# Nanobody substitutions against SsrA-binding protein

The site on Helicobacter hepaticus SsrA-binding protein poses a mixed chemical problem: exposed strand backbone lies among hydrophobic and charged side chains, and a binder must make up for the water it displaces from polar groups. All structures and binding changes described here were computed, not measured.

Target sequence: MPIRVIAKNKKAYFDYEILQSLESGIVLQGSEVKSIRAGRVNLKDSFIKIIRGEAFLFNAHISFLQTTYTHFKPNERRERKLLLHKKEIDKLFGSVSKESLSIVPLNIYFNQKNKIKLCIALVRGKKLHDKRESIKKKMLEREARAHMKSYGKKL

Starting nanobody: QVQLVETGGGLVQTGGSLRLSCKASGRTSSIYGMGWFRQAPGKERDFVAKIWWSDGSTTYADSVKGRFTISRDNASNMVYLLMNNLKPEDTAVYYCAASLIFVFIGPDEEDYNYWGQGTQVTVSS

Co-folded model of the target and the binder:
Amino acid sequence: MPIRVIAKNKKAYFDYEILQSLESGIVLQGSEVKSIRAGRVNLKDSFIKIIRGEAFLFNAHISFLQTTYTHFKPNERRERKLLLHKKEIDKLFGSVSKESLSIVPLNIYFNQKNKIKLCIALVRGKKLHDKRESIKKKMLEREARAHMKSYGKKL
Amino acid sequence: QVQLVETGGGLVQTGGSLRLSCKASGRTSSIYGMGWFRQAPGKERDFVAKIWWSDGSTTYADSVKGRFTISRDNASNMVYLLMNNLKPEDTAVYYCAASLIFVFIGPDEEDYNYWGQGTQVTVSS
């Protein structure tokens, strides 16, 4: 099957300079897998921490699918363990120990084997000047795309 | 950090050919793909072509399929755009772009993290 991107962390592309990225697995509950297949996942403001040699995704929102009524609401923003090789975790930990570097998810996707994976990235915060230029450019491009869409044109 | 420098732009007659080059330097081992975009006066920057770094597979915008070829030279960190059968509507500033995003880059500018300053291509009648 072709790779299928489910959600992008668009704010992270804006906030951070991406220094490198890699694929990570993620430990999910069966209900979360169903939610992700339905596109009910949001990576905004999520982040990754390495704790005692293991990587965890924090604050990612996987919405409960309401197929039956329930009085219990699962924790939709629970931490989730990431599946990385030890040498990958060690490399990331060494890099994050430097000031100004962080690990964030960029997107979540189905790979060619139909497995849910994350693209995670080592990032640095963008300088204020670069953020202003990005905001202005993005606003102008969004306005131009809106006008083109009103005429029914698409790539 | 990745720096991209385009060369090879210029003036060419309709039906002519031109080859653009892009040299990547800096943290090039983090690159997963590279592409070309173009911006005609008064228009948005449009996708032209991309190439995956790992397997060399390519994708083209419909407007350039069969006329343009993207390729790379592994040894020199160079990406090329060979443009054949050029038309006046191909007139634009051409930008090289690089993506450090592991799994998927589409035709959208947001999927590309680093950009060159551009090279002018002008196709006269």

Numbering is sequential along each chain, not an antibody scheme. Every substitution was made in the binder, on the best design so far.

## Round 1: Phe102Gln

Phe102Gln gave poorer predicted binding. In the binder's CDR3, Phe102 had rested against target Ser21, Leu22 and Glu23, its backbone hydrogen-bonded to Ser21. The variant could not be placed reliably, but a polar amide may be costly to bury there. Phenylalanine stayed.

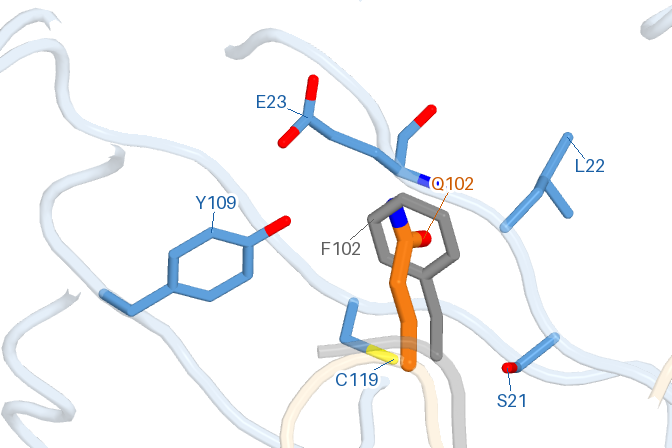
Phe102Gln, with the old side chain gray, the new one orange, and target Ser21, Leu22, Glu23, Tyr109 and Cys119 blue. Throughout, dashed lines are the polar contacts of just the one model drawn; a bond that most other predictions lack is treated as absent in the text.

## Round 2: Arg27Tyr and Leu100Asp

With Arg27Tyr and Leu100Asp, the modelled interaction lost much of its strength. Binder Arg27, in CDR1, had only grazed target Leu19 and Gln20, while Leu100, in CDR3, had covered target Ile18 and Leu19. A carboxylate probably suits those hydrocarbons poorly, though no dependable pose emerged and either change could be responsible. Both were dropped.

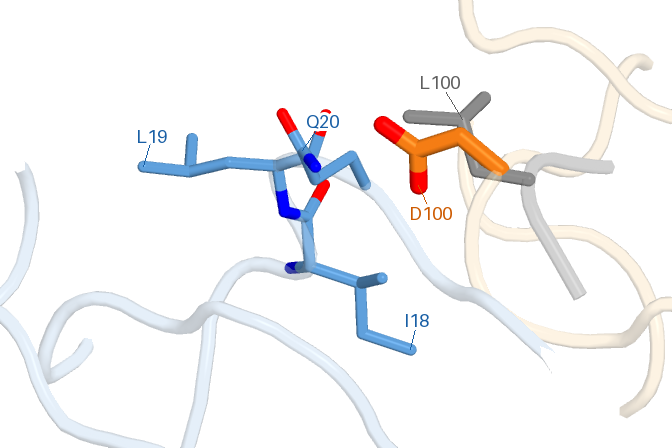
Leu100Asp, overlaid on the earlier pose, beside target Ile18, Leu19 and Gln20.

## Round 3: Leu100Gly and Tyr114Ile

Leu100Gly and Tyr114Ile together strongly disfavored predicted binding. Glycine removed the binder side chain covering target Ile18 and Leu19. Binder Tyr114, in CDR3, had hydrogen-bonded to target Glu17 and the Ile18 backbone, and isoleucine has no polar side-chain group. Either loss might matter, but the new geometry was uncertain. Neither was kept.

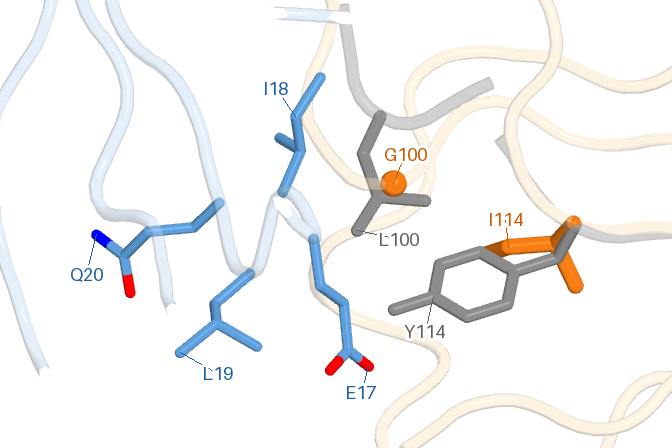
Leu100Gly and Tyr114Ile, overlaid on the earlier pose, with target Glu17, Ile18, Leu19 and Gln20.

## Round 4: Val103Trp and Asp111Tyr

The predicted affinity of the Val103Trp and Asp111Tyr variant sank far below that of the best design so far. In CDR3, Val103 had nestled against target Ile3 and Tyr109, and Asp111 had formed a salt bridge with target Lys8. Without a trustworthy pose, crowding and lost charge were both plausible causes. The pair was discarded.

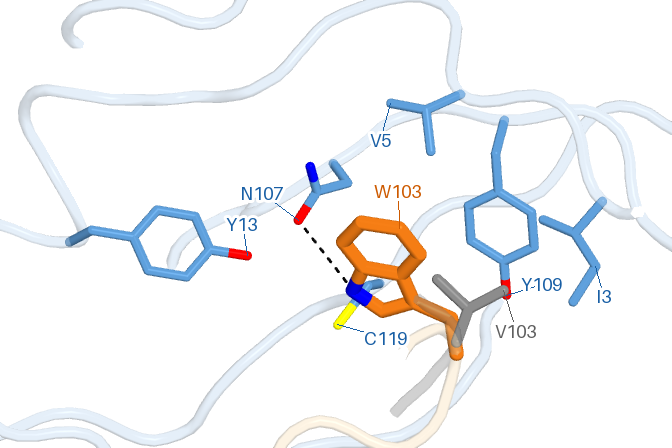
Val103Trp among target Ile3, Val5, Tyr13, Asn107, Tyr109 and Cys119.

## Round 5: Phe102Ala and Tyr114Val

After Phe102Ala and Tyr114Val, the nanobody was expected to bind about as before. Binder Ala102 kept the backbone hydrogen bond to target Ser21 and contact with Ser21 and Leu22, but no longer reached Glu23. Binder Val114 made no lasting contact, and binder Ser30 lost its bond to the target's Leu19 backbone. Neither aromatic ring appeared essential, but the starting design was retained.

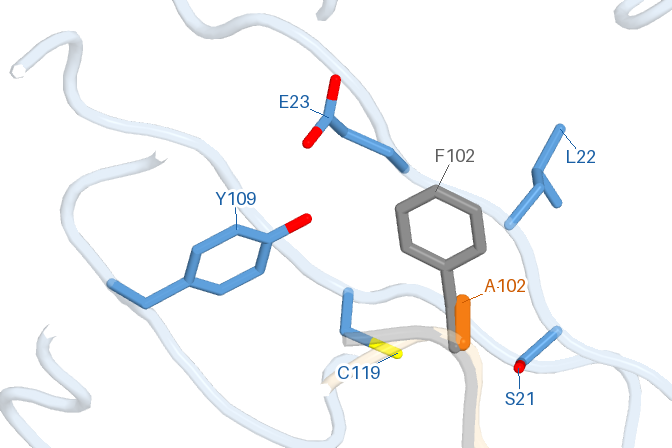
Phe102Ala beside target Ser21, Leu22 and Glu23.

## Round 6: Ile101Val and Glu109His

Ile101Val with Glu109His resulted in poorer predicted binding. In CDR3, Ile101 had lain against target Tyr13 and Leu106, whereas binder Glu109 had no consistent partner. Valine may fill that hydrophobic space less well, although the pose was unresolved and the charge change could also matter. Neither was carried forward.

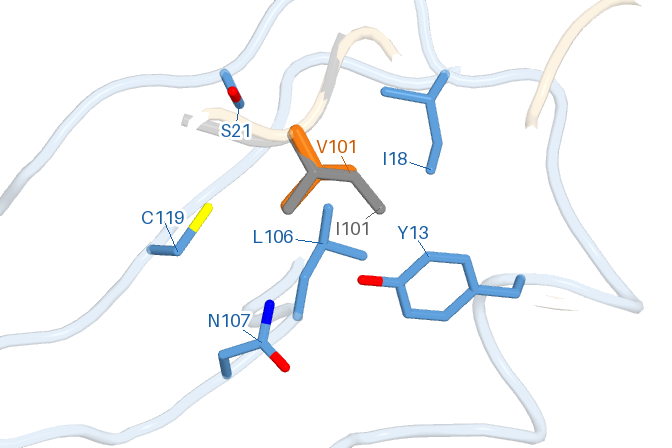
Ile101Val near target Tyr13, Ile18 and Leu106.

## Round 7: Arg27Phe

The Arg27Phe variant's computed interaction weakened greatly, and arginine stayed. Binder Arg27 had merely brushed target Leu19 and Gln20, and the variant had no reliable placement, so the contacts did not explain the loss. The result also meant that round 2 could not be blamed on Leu100Asp alone.

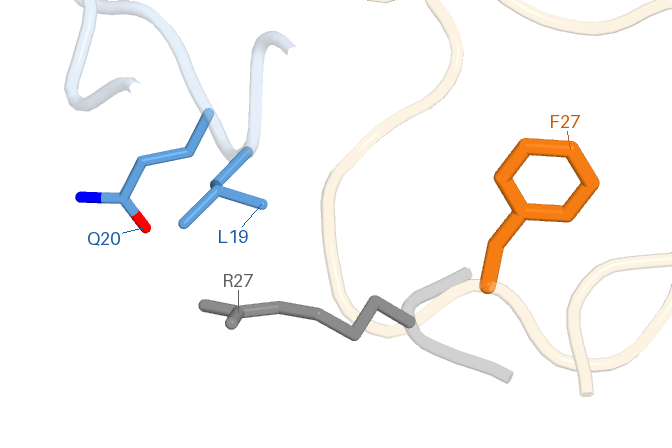
Arg27Phe beside target Leu19 and Gln20.

## Round 8: Ser30Asp and Tyr32Phe

Ser30Asp and Tyr32Phe were predicted to disfavor binding. In CDR1, Ser30 and Tyr32 had hydrogen-bonded to the target backbone at Leu19 and Ser21, respectively. Both substitutions removed a hydroxyl, perhaps leaving that strand without its donors, though no credible pose supported this. Both were set aside.

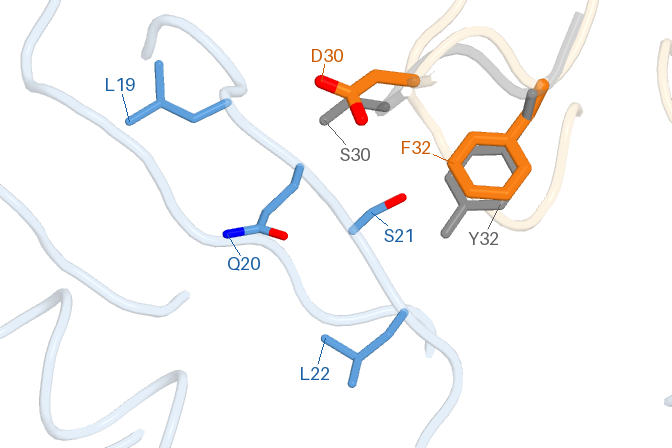
Ser30Asp and Tyr32Phe along target Leu19, Gln20, Ser21 and Leu22.

## Round 9: Phe104Pro and Asp111Glu

With Phe104Pro and Asp111Glu, predicted affinity rose, and this became the best design so far. In CDR3, Phe104 had lacked a stable contact, and Pro104 just reached target Val5. Binder Glu111 grazed target Tyr13 in place of the former salt bridge to Lys8.

Elsewhere, binder Asp55 gained contact with target Ile3, while binder Ser30 and Tyr114 lost hydrogen bonds to target Leu19 and Glu17, respectively. These contacts did not readily explain the gain. Proline may have stiffened the loop usefully, but its effect was not isolated.

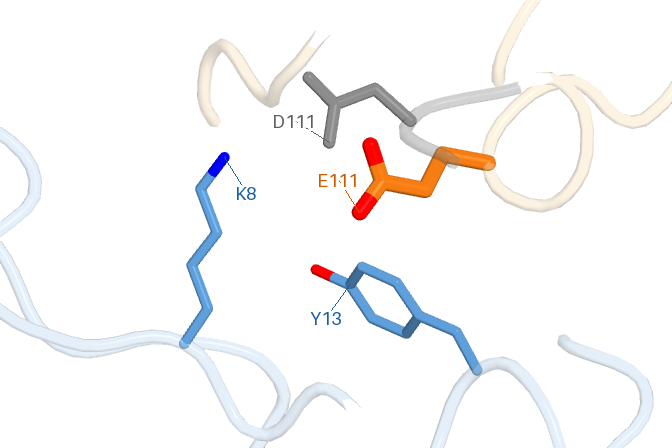
Asp111Glu with target Lys8 and Tyr13.

## Round 10: Leu100Ser and Phe102His

Leu100Ser with Phe102His gave much poorer predicted binding. Binder Leu100 and Phe102 had touched target Leu19 and Glu23, respectively, and both had bonded through their backbones to target Ser21. More polar side chains might shelter those bonds less well, but the variant's position was uncertain. The pair was dropped.

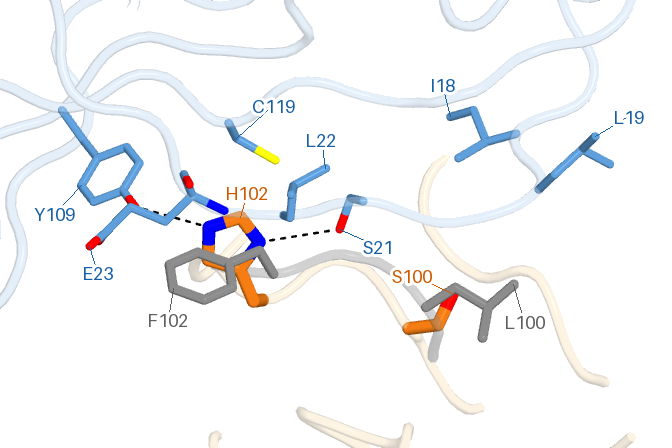
Leu100Ser and Phe102His near target Ile18, Leu19, Ser21, Leu22 and Glu23.

## Round 11: Ser54Gly and Ile101Tyr

The modelled interaction weakened sharply with Ser54Gly and Ile101Tyr. Binder Ser54, in CDR2, had skimmed target Ile3 and Gln112, while binder Ile101 had sat among target Tyr13, Ile18 and Leu106. Tyrosine may fit that space poorly, or glycine may have loosened CDR2; no convincing pose distinguished the two. Neither was kept.

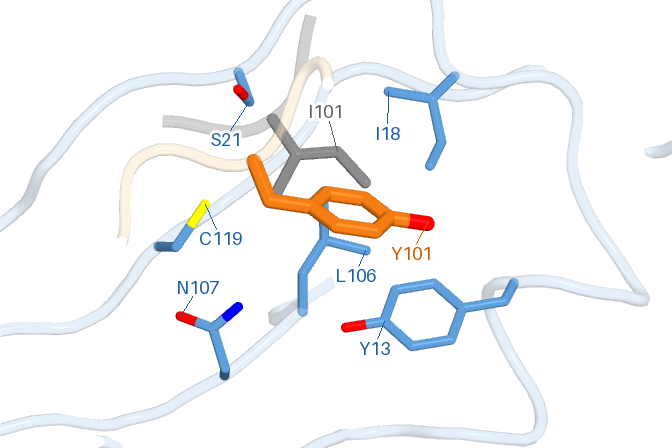
Ile101Tyr among target Tyr13, Ile18 and Leu106.

## Round 12: Asp108Met and Glu110Phe

Asp108Met and Glu110Phe disfavored computed binding and were discarded. CDR3 position 108 had no persistent contact before or after. Binder Glu110 had scarcely reached target Phe14, whereas Phe110 lay against Lys10, Tyr13 and Phe14. Contact with target Ile3 passed from binder Asp55 to Pro104. Removing negative charge near target lysines may have outweighed the added packing.

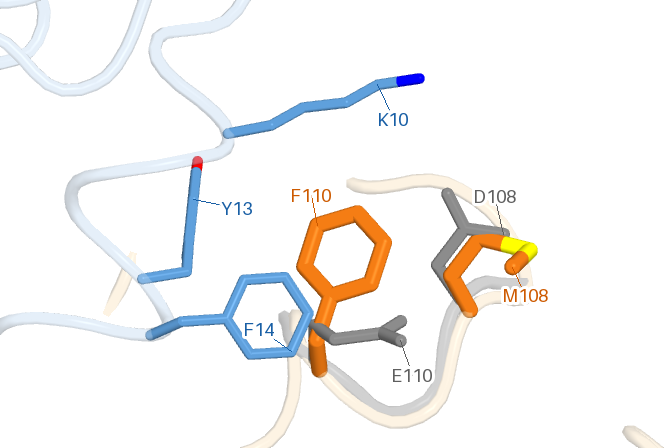
Glu110Phe and Asp108Met with target Lys10, Tyr13 and Phe14, the old binder overlaid on the new pose.

## Round 13: Glu110Pro and Glu111Val

With Glu110Pro and Glu111Val, predicted affinity stayed about level. Binder Pro110 lost the faint contact with target Phe14, while Val111 settled more fully against target Tyr13. Binder Leu100 and Val103 gained contact with target Gln20 and Cys119, respectively, and binder Glu109 formed a salt bridge with target Lys8, possibly compensating for the removed acids. The round 9 design remained in place.

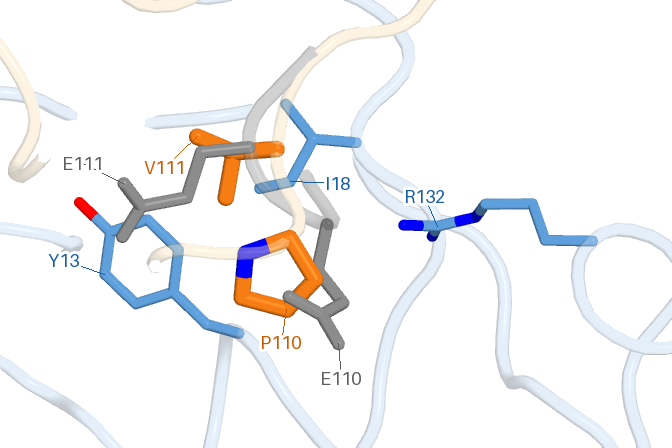
Glu110Pro and Glu111Val with target Tyr13, Ile18 and Arg132, the old binder overlaid on the new pose.

## Round 14: Val103Arg

After Val103Arg, the nanobody was predicted to bind far more loosely. Binder Val103 had leaned on target Tyr109, and the variant could not be positioned with confidence. A long, charged side chain probably suits this largely hydrophobic spot poorly, consistent with the crowding suspected for tryptophan. Valine stayed.

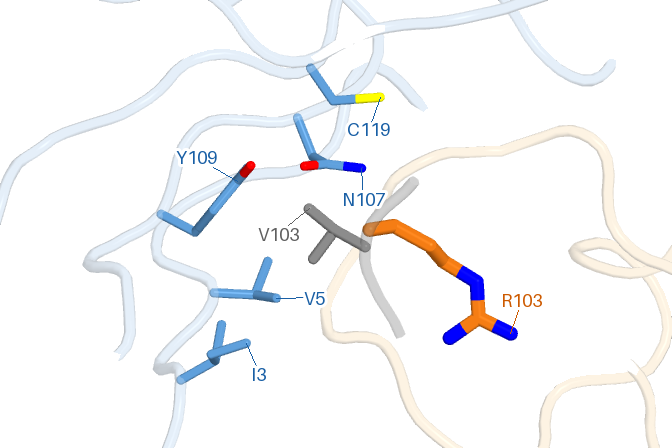
Val103Arg among target Ile3, Val5, Asn107, Tyr109 and Cys119.

## Round 15: Asn113Gln

Asn113Gln improved predicted binding. In CDR3, Asn113 had only lightly met target Ile18, whereas Gln113 packed against it. The extra methylene probably supplied the reach while preserving the amide. This variant became the best design so far.

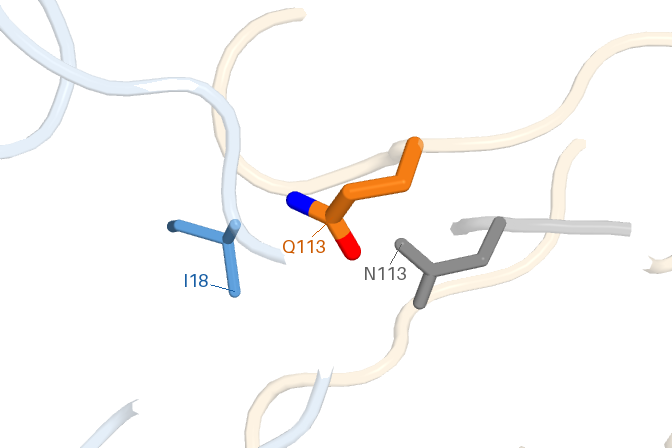
Asn113Gln beside target Ile18.

## Round 16: Leu100Lys

The Leu100Lys variant's modelled interaction lost strength. Binder Lys100 preserved leucine's contact with target Leu19 and its backbone bond to Ser21, adding packing and a hydrogen bond at target Ile18. However, binder Glu111 lost a salt bridge to target Lys8 that the best design so far had regained. That loss, or the cost of partly burying a charge, may have outweighed the additions. Leucine stayed.

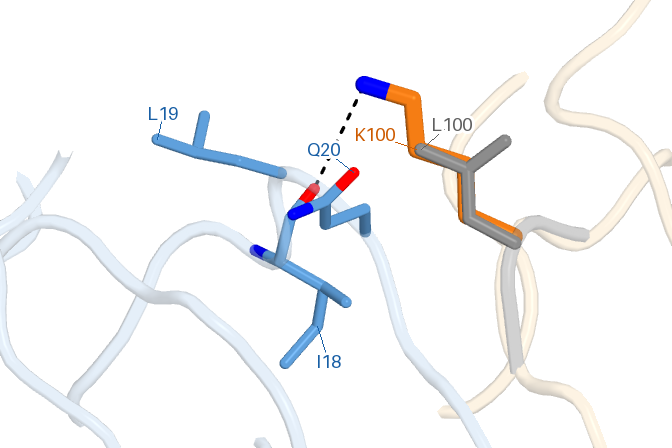
Leu100Lys beside target Ile18, Leu19 and Gln20.

## Round 17: Ser54Thr and Ile105Thr

Ser54Thr and Ile105Thr strongly favored predicted binding, and both were kept. Binder Thr54 gave up serine's marginal contacts with target Ile3 and Gln112. In CDR3, Thr105 retained isoleucine's packing against target Val5, Lys8 and Asn107 and added a hydrogen bond to Lys8. Binder Glu110 also gained a salt bridge with target Lys8 and contact with Tyr13. A branched side chain bearing a hydroxyl plausibly suits this mixed surface, though neither substitution was tested alone.

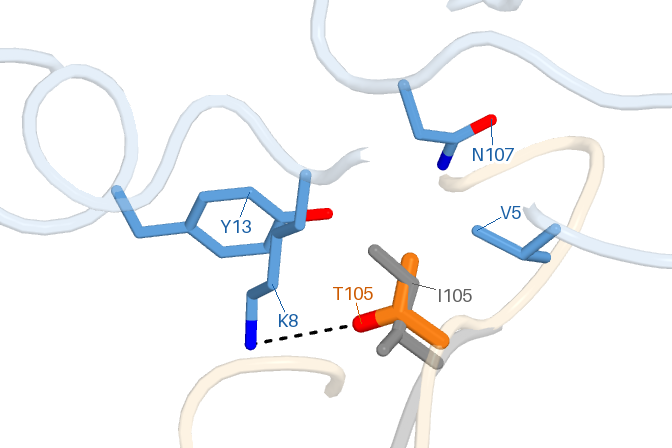
Ile105Thr with target Val5, Lys8, Tyr13 and Asn107.

## The final design and what the target favors

The round 17 design was the best overall, with a confidently modelled interface and far better predicted binding than the start. It carried Ser54Thr, Phe104Pro, Ile105Thr, Asp111Glu and Asn113Gln.

Final nanobody: QVQLVETGGGLVQTGGSLRLSCKASGRTSSIYGMGWFRQAPGKERDFVAKIWWTDGSTTYADSVKGRFTISRDNASNMVYLLMNNLKPEDTAVYYCAASLIFVPTGPDEEEYQYWGQGTQVTVSS

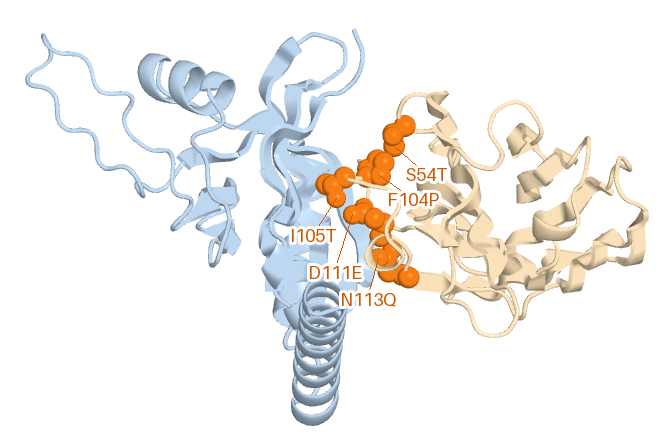
The final complex, with the target pale blue, the binder pale orange and side chains that differ from the start as orange spheres.

The predictions favored an interface carried mainly by CDR3, with backbone hydrogen bonds from binder positions 100 and 102 to target Ser21, and from 103 to target Asn107. Aliphatic side chains suited this stretch: binder Leu100 on target Leu19, Ile101 among target Tyr13, Ile18 and Leu106, and Val103 against target Ile3 and Tyr109. Binder position 102 appeared to prefer a nonpolar residue, not necessarily a ring.

Around that core, the favored design met target Lys8 with binder Thr105, Glu110 and Glu111, reached target Ile18 with Gln113, and bonded to the target's Ser21 backbone through Tyr32. The predictions argued against charged or polar side chains at binder positions 100 to 103, bulky ones at 101 or 103, and aromatic replacements for binder Arg27, although several of these warnings rested on paired substitutions.